Scientist: The target is a PII-uridylyltransferase/glutamine-synthetase adenylyltransferase domain-containing protein from an Actinomycetes bacterium, possibly just one domain of it. The site is a helical surface with an adjoining loop, and the binder is a nanobody.

Target sequence: MRERIERERVKPPEAAKFHFKLGIGSLADVQFAVELSLMRHGSARPEIRSRRTLEAIDRLAAAKLMTGSAARDLGEAFVFCTDVKNALEMDRRVHADAVPPAHDDQTALARRLGYEEYPRQSFIDDYLRVTRRARRAMERVFSEETAPA

Starting nanobody: QVQLQESGGGLVQPGGSLRLSCAASGFTIIILVMGWFRQAPGKEREFVAASRLSSGSTNYADSVKGRFTISTDNAKNTVYLQMNSLNSGDTAVYYCAAGEGRYGASSRQERYDYWGQGTQVTVSS

Modelled complex:
């Protein structure tokens, strides 16, 4: 299901890399991992329930139902992708699901996010690292929550 | 809330080295950037170095570039500052700072939401 969603929602190869809502390691991967864990454990451990993604991640880690490293990687991706989305949407002319492809637009975005030296490349490097680690964390959560006991 | 605890300050001879540590605790999942600022007596607080916790994105003040190295342990929510070739101009209280990840490794103190109490570094003449 997750793999089919990625194929159907992300169109061009370049947009697929940088689609912060639906791409690899994006908000969708974070939401999937959290919702899966909440469905698996929420009845027995009601203290983990939250409609707020970051709070749920924090509670899952505190309850030892998610490793600290997975919680950190998923939380980082959630915050980072949300910040990218918010920075793009502060320009009221643009509703965006992905990092813009033009290098000048990427530079402007990076500066808004606080990157100072080599802003475009530093931002792109962070984006790829953050989303790659989040995908790996989501895959680990999926494996753990669906493994035979 | 997020709390920051510095350690590693002390007295050191000119030319010597010192390593500062800062660990974040509390609701740290929102912390994506950490850095160091310093304040000498009678002066304004100034930027030293910053890094994102999970990446190699770093920024250094010109006055410390090549002498100081910032590093991170993302699993422990900890940032380190290795300070080499220390001189009297490095004497200050060093403050750890953390931001909620809306910014790269910024040199601007207003981009940081959480601050430690500081640790004294003294380079004896």

Colleague: Both chains are numbered sequentially, without an antibody numbering scheme. Every structure here is a computed model, and every binding outcome is a prediction rather than a measurement. Each design builds on the best design so far, and its mutations are kept only if it comes out ahead.

Scientist: Take p.Ile30Trp and p.Ile31Lys in CDR1, with p.Ala105Ser in CDR3. Ile30 brushes the target's Leu54 and Val79, Ile31 has no steady contact, and Ala105 grazes its Gly114 and Glu116. What happens?

Colleague: The combination is predicted to weaken binding greatly, and no reliable pose emerges. Tryptophan may be too bulky here, but the three effects can't be separated.

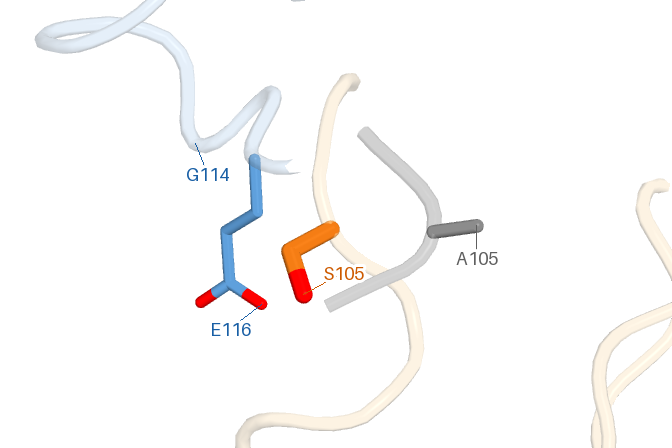
The p.Ala105Ser mutation near target Gly114 and Glu116, with the old side chain gray, the new one orange and target residues blue. The close-ups each come from a single predicted structure, whose polar contacts are dashed; the description keeps to bonds found in a majority of the models.

Scientist: What about p.Ser107Gly? This CDR3 serine hydrogen-bonds to the target's Glu116 through both backbone and side chain.

Colleague: It comes out far behind in the prediction, with no dependable placement. Glycine removes the hydroxyl and adds flexibility, which probably undermines that double grip on the carboxylate.

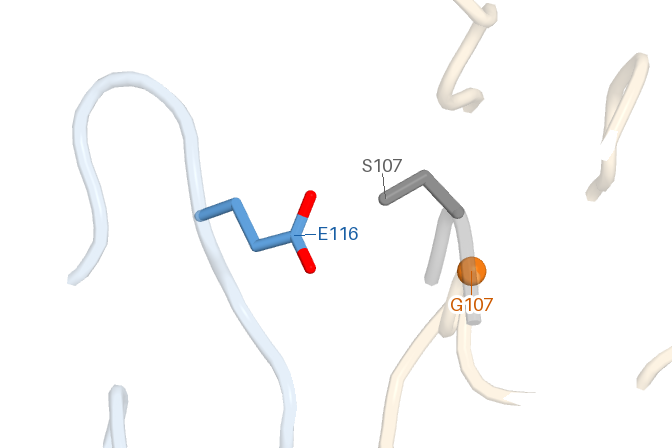
The p.Ser107Gly mutation beside target Glu116.

Scientist: Consider p.Phe27Tyr, p.Thr28Leu and p.Arg52Lys. Phe27 rests on the target's Leu54 and Asp58, and Thr28 has no steady partner. Arg52, in CDR2, lies against target Phe80 and Tyr115 and forms a salt bridge with Asp126.

Colleague: Predicted binding is sharply reduced, and the complex is uncertain. Lysine keeps the charge but lacks arginine's flat, multi-donor tip. That could matter, as could either CDR1 mutation.

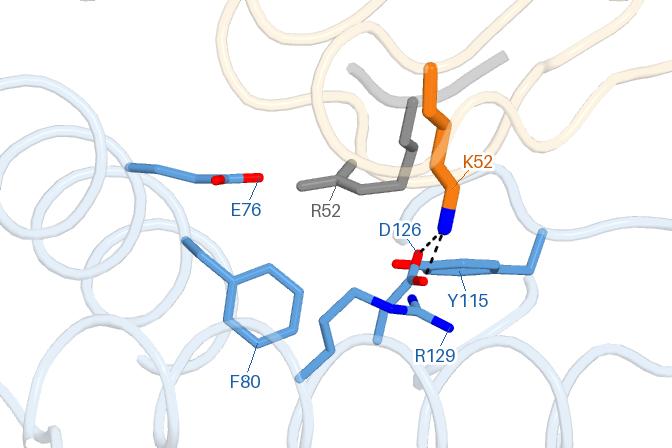
The p.Arg52Lys mutation with target Glu76, Phe80, Tyr115, Asp126 and Arg129.

Scientist: And p.Arg108Tyr, where the CDR3 arginine only skims the target's Glu116?

Colleague: The modelled interaction gets weaker. Tyrosine likewise skims Glu116, while the binder's Tyr103 loses its contact with target Gly114. The ring may disturb the loop without adding anything useful.

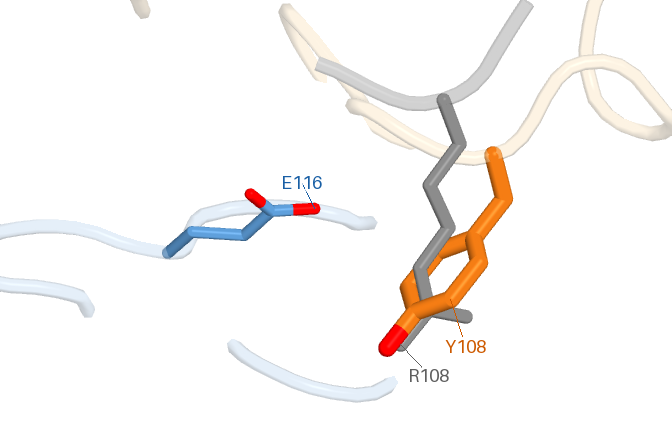
The p.Arg108Tyr mutation near target Glu116.

Scientist: How do p.Phe27Leu, p.Leu32Asn and p.Glu100Arg fare? Phe27 sits on the target's Leu54 and Asp58, Leu32 lies against its Glu76, Val79 and Phe80, and Glu100 grazes its Val79 and Asp83.

Colleague: Together they are computed to be highly unfavorable, leaving no trustworthy pose. Putting a polar amide against valine and phenylalanine is a plausible cost, though this design doesn't isolate it.

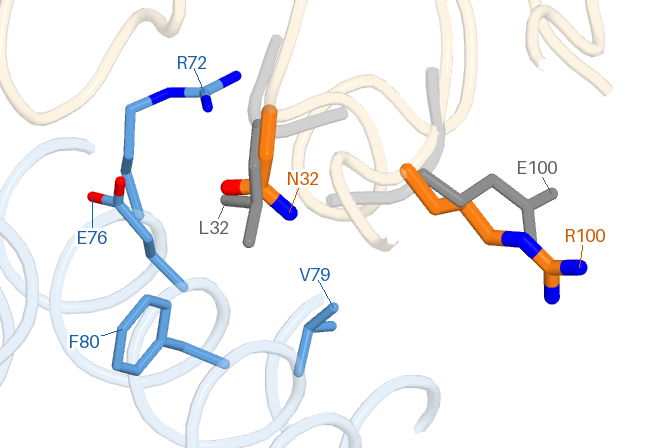
The p.Leu32Asn and p.Glu100Arg mutations with target Arg72, Glu76, Val79 and Phe80.

Scientist: Now p.Ile29Phe, p.Asn59Val and p.Gly104Ala. Ile29 touches the target's Ile57 and Gly75, Asn59 hydrogen-bonds to its Glu116, and Gly104 makes a backbone-to-backbone hydrogen bond with its Leu113.

Colleague: This set is predicted to strengthen binding, so all three are carried forward. The pose shifts: Phe29 meets target Leu54, Ala104 rests on Tyr115, and Val59 only brushes Glu116. The binder's Tyr103 now lies against Glu76 and Phe80.

There are apparent costs, too. The binder's Phe27 leaves Leu54 and Asp58, its Ser54 loses a backbone hydrogen bond to Arg133, and its Arg52 approaches the like-charged Arg129. The new packing may outweigh these, but no single mutation can take the credit.

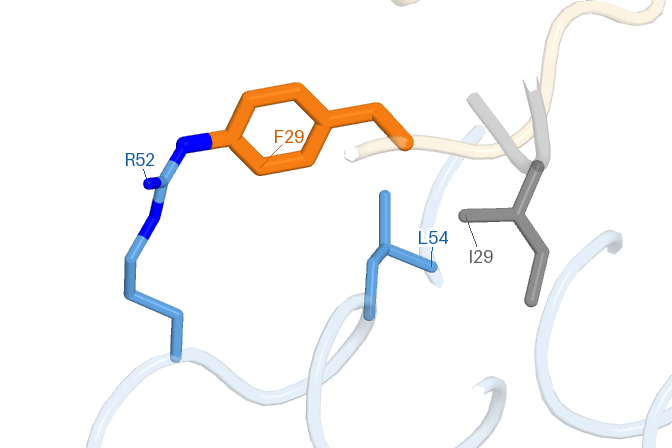
The p.Ile29Phe mutation with target Arg52 and Leu54, the old binder laid onto the new pose.

Scientist: From there, take p.Ser54Glu, p.Gly101Ser and p.Tyr103Lys. Ser54 hydrogen-bonds to the target's Glu76, and Gly101 grazes its Val79 and Asp83. Tyr103 nestles against its Glu76, Phe80, Asp126 and Val130 and hydrogen-bonds to Arg129.

Colleague: The modelled interaction gets much weaker, with no convincing pose. A glutamate facing Glu76 could be repelled, and lysine is a poor substitute for a ring. Any of the three might contribute.

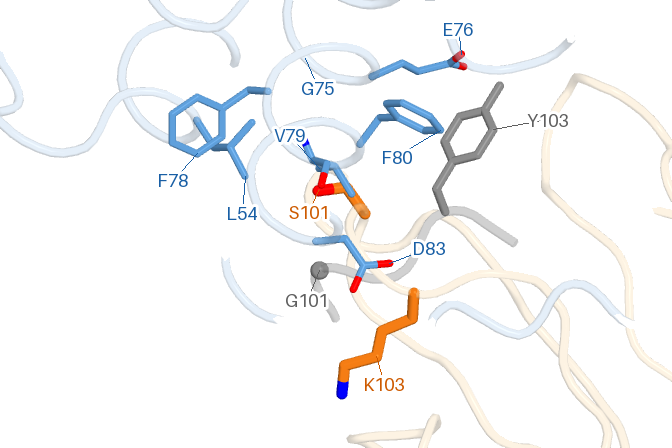
The p.Tyr103Lys and p.Gly101Ser mutations laid onto the earlier pose, with target residues including Glu76, Val79, Phe80 and Asp83.

Scientist: What does p.Tyr103Gly do alone, given those same tyrosine contacts?

Colleague: It falls far behind in the prediction, and the binder has no reliable position. Glycine gives up both the ring's packing and the hydroxyl, so this tyrosine appears to anchor the shifted pose.

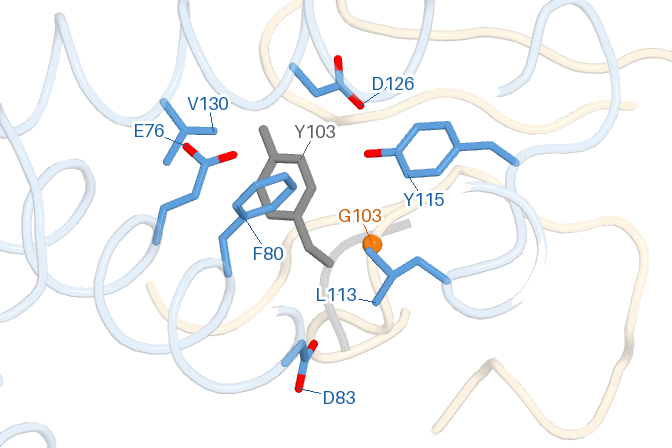
The p.Tyr103Gly mutation with target residues including Glu76, Phe80, Asp126 and Val130.

Scientist: And p.Phe29Ser, where the phenylalanine lies against the target's Leu54?

Colleague: Predicted binding is improved, and Ser29 joins the best design so far. It hydrogen-bonds to target Asp58, while the binder's Phe27 returns to Leu54 and its Ala104 gains contact with Gly114. A small hydroxyl side chain seems to suit the aspartate while leaving the leucine to a neighboring ring.

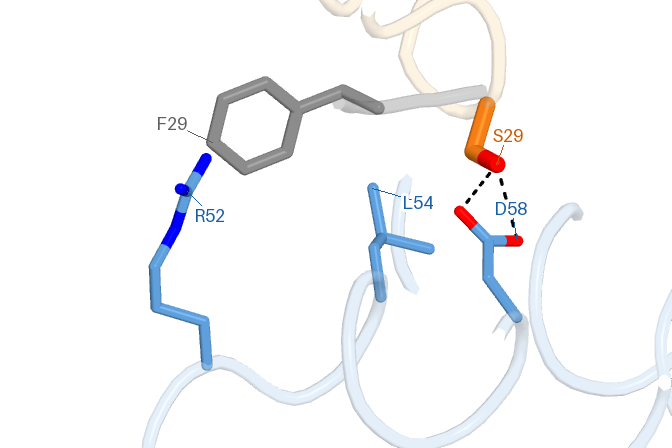
The p.Phe29Ser mutation with target Arg52, Leu54 and Asp58.

Scientist: How about p.Ser107Thr? The serine still holds the target's Glu116 by backbone and side chain.

Colleague: It is computed to be strongly unfavorable, with no dependable pose. Threonine keeps the hydroxyl, but its extra methyl may crowd the loop or turn that hydroxyl away. Taken with the glycine result, this suggests both chemistry and shape matter.

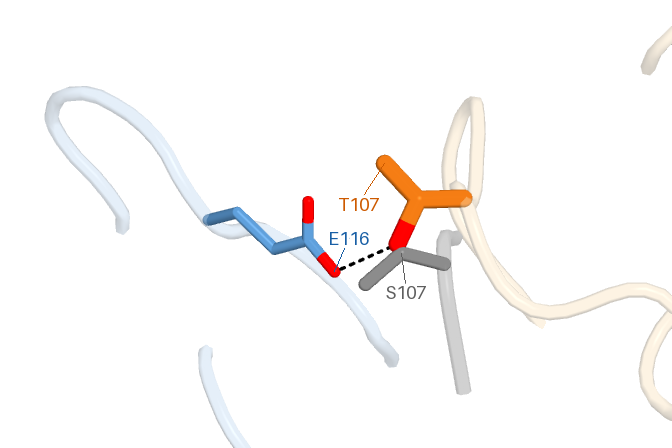
The p.Ser107Thr mutation beside target Glu116.

Scientist: Consider p.Arg111Met. This binder arginine in CDR3 forms a salt bridge with the target's Asp83, hydrogen-bonds to the backbone of its Arg112 and Leu113, and leans on Leu113.

Colleague: That is predicted to weaken binding greatly. Methionine only brushes target Arg112, Leu113 and Gly114, and the binder's Phe27 loses Leu54. A long side chain is apparently insufficient without the charged, hydrogen-bonding tip.

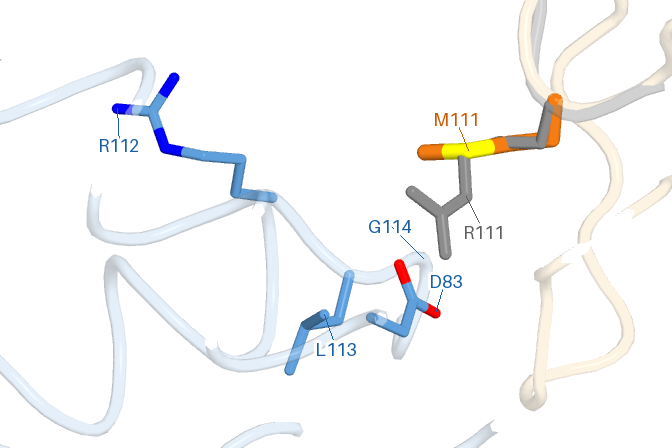
The p.Arg111Met mutation with target Asp83, Arg112, Leu113 and Gly114.

Scientist: What of p.Arg52Gly, p.Arg102Gln and p.Arg111Lys? Arg52 pairs with the target's Asp126, close to its Arg129. The binder's Arg102 and Arg111 both pair with Asp83, and the latter also holds the target loop's backbone.

Colleague: Predicted binding drops steeply, and the complex is uncertain. Removing two positive charges that face aspartates is a likely cause. Whether lysine alone could serve at position 111 remains open.

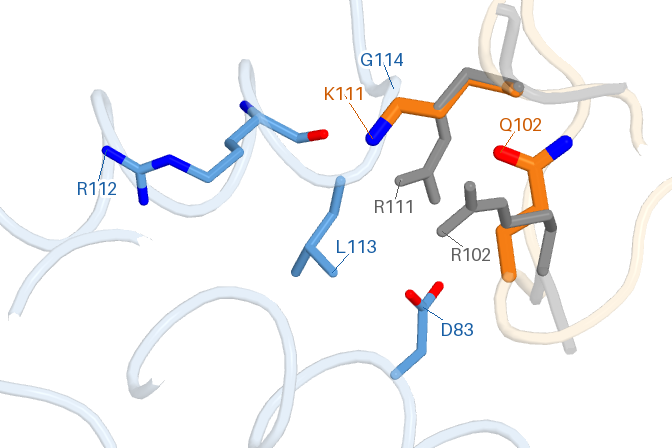
The p.Arg111Lys and p.Arg102Gln mutations laid onto the earlier pose, with target Asp83, Arg112, Leu113 and Gly114.

Scientist: Take p.Gly101Met, p.Ser106Asp and p.Ser107Gln. Gly101 skims the target's Val79 and Asp83. Both serines hydrogen-bond to its Glu116, and Ser106 also touches Gly114.

Colleague: They come out far behind in the prediction, without a credible pose. Aspartate could repel Glu116, and the other two add bulk where space may be short. Their shares can't be told apart.

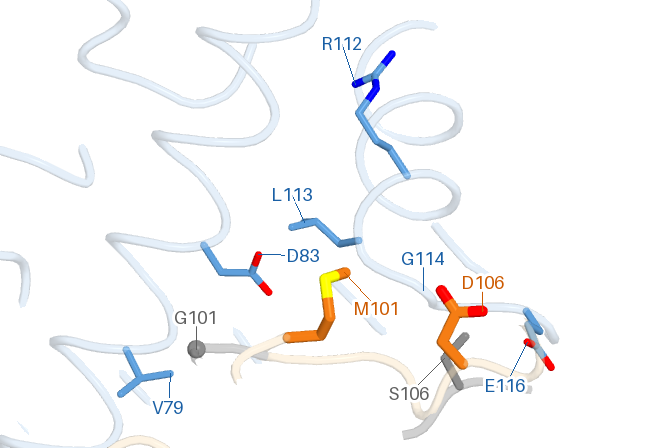
The p.Gly101Met and p.Ser106Asp mutations laid onto the earlier pose, with target residues including Val79, Asp83, Gly114 and Glu116.

Scientist: And p.Leu32Thr? The leucine now rests on the target's Glu76 and Val79.

Colleague: The modelled interaction becomes far weaker, with no reliable placement. Threonine is shorter and more polar, so it probably covers this patch poorly. That also fits the earlier design containing asparagine here.

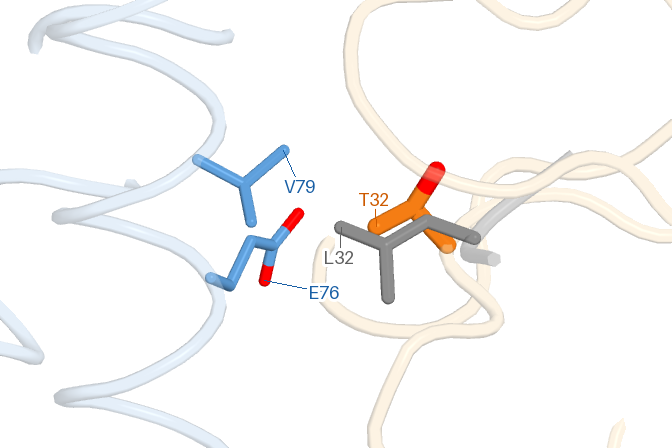
The p.Leu32Thr mutation with target Glu76 and Val79.

Scientist: How do p.Ala104Ser, p.Arg108Glu and p.Arg111Gln fare? Ala104 lies on the target's Gly114 and Tyr115, and Arg108 now hydrogen-bonds to the backbone of target Arg111 and Arg112. The binder's own Arg111 holds Asp83, Arg112 and Leu113.

Colleague: The set is computed to be very unfavorable, and the nanobody adopts a different pose. Ser104 touches target Arg72, Glu108 touches Gly68, and Gln111 has no steady partner. Losing both arginines may release the target loop, though no mutation is isolated.

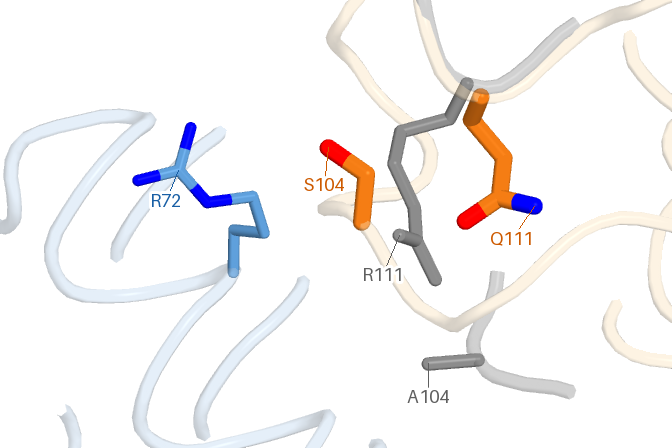
The p.Arg111Gln and p.Ala104Ser mutations with target Arg72, the old binder laid onto the new pose.

Scientist: What about p.Gly101Phe, at the glycine that grazes the target's Val79 and Asp83?

Colleague: Predicted binding is greatly reduced, and no convincing pose appears. There may be no room for a side chain, or the loop may need glycine's backbone freedom. Either would fit the designs containing serine or methionine here.

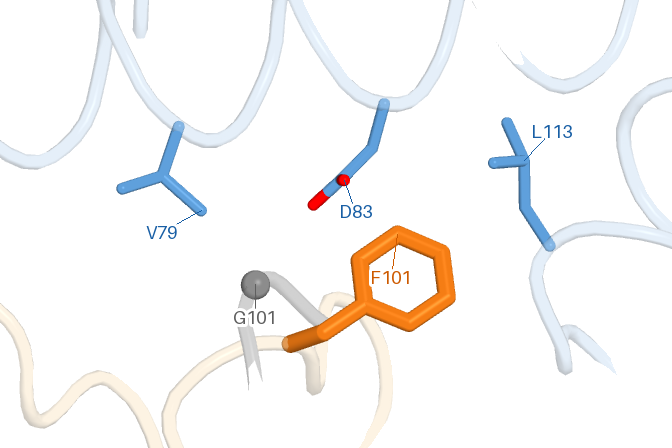
The p.Gly101Phe mutation with target Val79, Asp83 and Leu113.

Scientist: And p.Arg108Gln, where the arginine hydrogen-bonds to the backbone of target Arg111 and Arg112?

Colleague: Predicted binding is essentially unchanged, so the arginine stays. Glutamine keeps the hydrogen bond to target Arg111. In this pose, a flexible donor seems sufficient even without a charge.

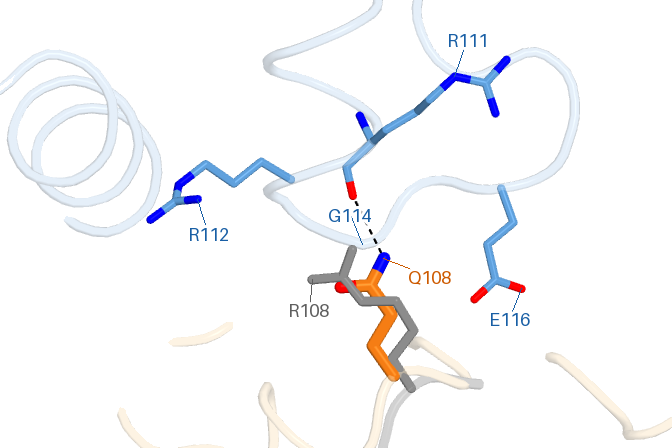
The p.Arg108Gln mutation with target Arg111, Arg112, Gly114 and Glu116.

Scientist: Which design is best overall?

Colleague: The one carrying p.Ile29Ser, p.Asn59Val and p.Gly104Ala relative to the start. It comes out far ahead of the starting nanobody in the prediction, with a confidently modelled interface.

Final sequence: QVQLQESGGGLVQPGGSLRLSCAASGFTSIILVMGWFRQAPGKEREFVAASRLSSGSTVYADSVKGRFTISTDNAKNTVYLQMNSLNSGDTAVYYCAAGEGRYAASSRQERYDYWGQGTQVTVSS

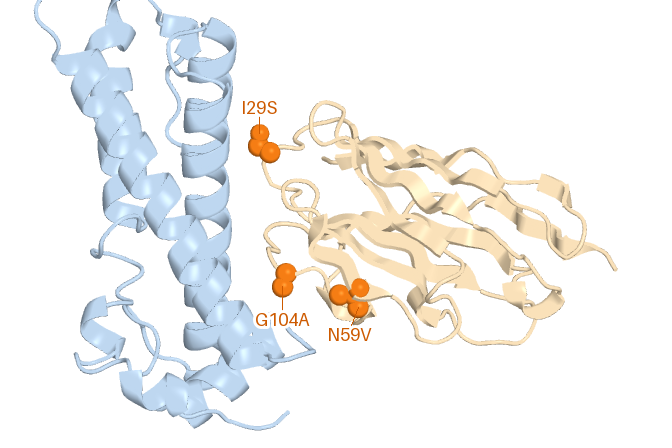
The whole final complex, with the target pale blue, the binder pale orange and side chains that differ from the start as orange spheres.

Scientist: So what does this target want from a binder?

Colleague: The predictions favor hydrogen-bond donors and positive charges facing its acidic residues. Binder Arg111 grips Asp83 and the target loop's backbone, Ser107 holds Glu116, and Ser29 reaches Asp58. The model also pairs binder Arg102 with Asp83, Arg52 with Asp126, Ser54 with Glu76 and Ser106 with Glu116, though none of those is changed alone.

They also favor well-fitted packing: binder Tyr103 against Phe80 and Val130, Leu32 against Val79, Phe27 and Ile30 on Leu54, and Ala104 on Gly114 and Tyr115. Position 108 accepts arginine or glutamine, while tyrosine is disfavored in the starting pose.

The predictions argue against bulk at binder position 101, a shorter polar residue at 32, removing the ring at 103 or the charge at 111, and even small departures from serine at 107. Less certainly, they disfavor acidic side chains facing the target's Glu76 or Glu116.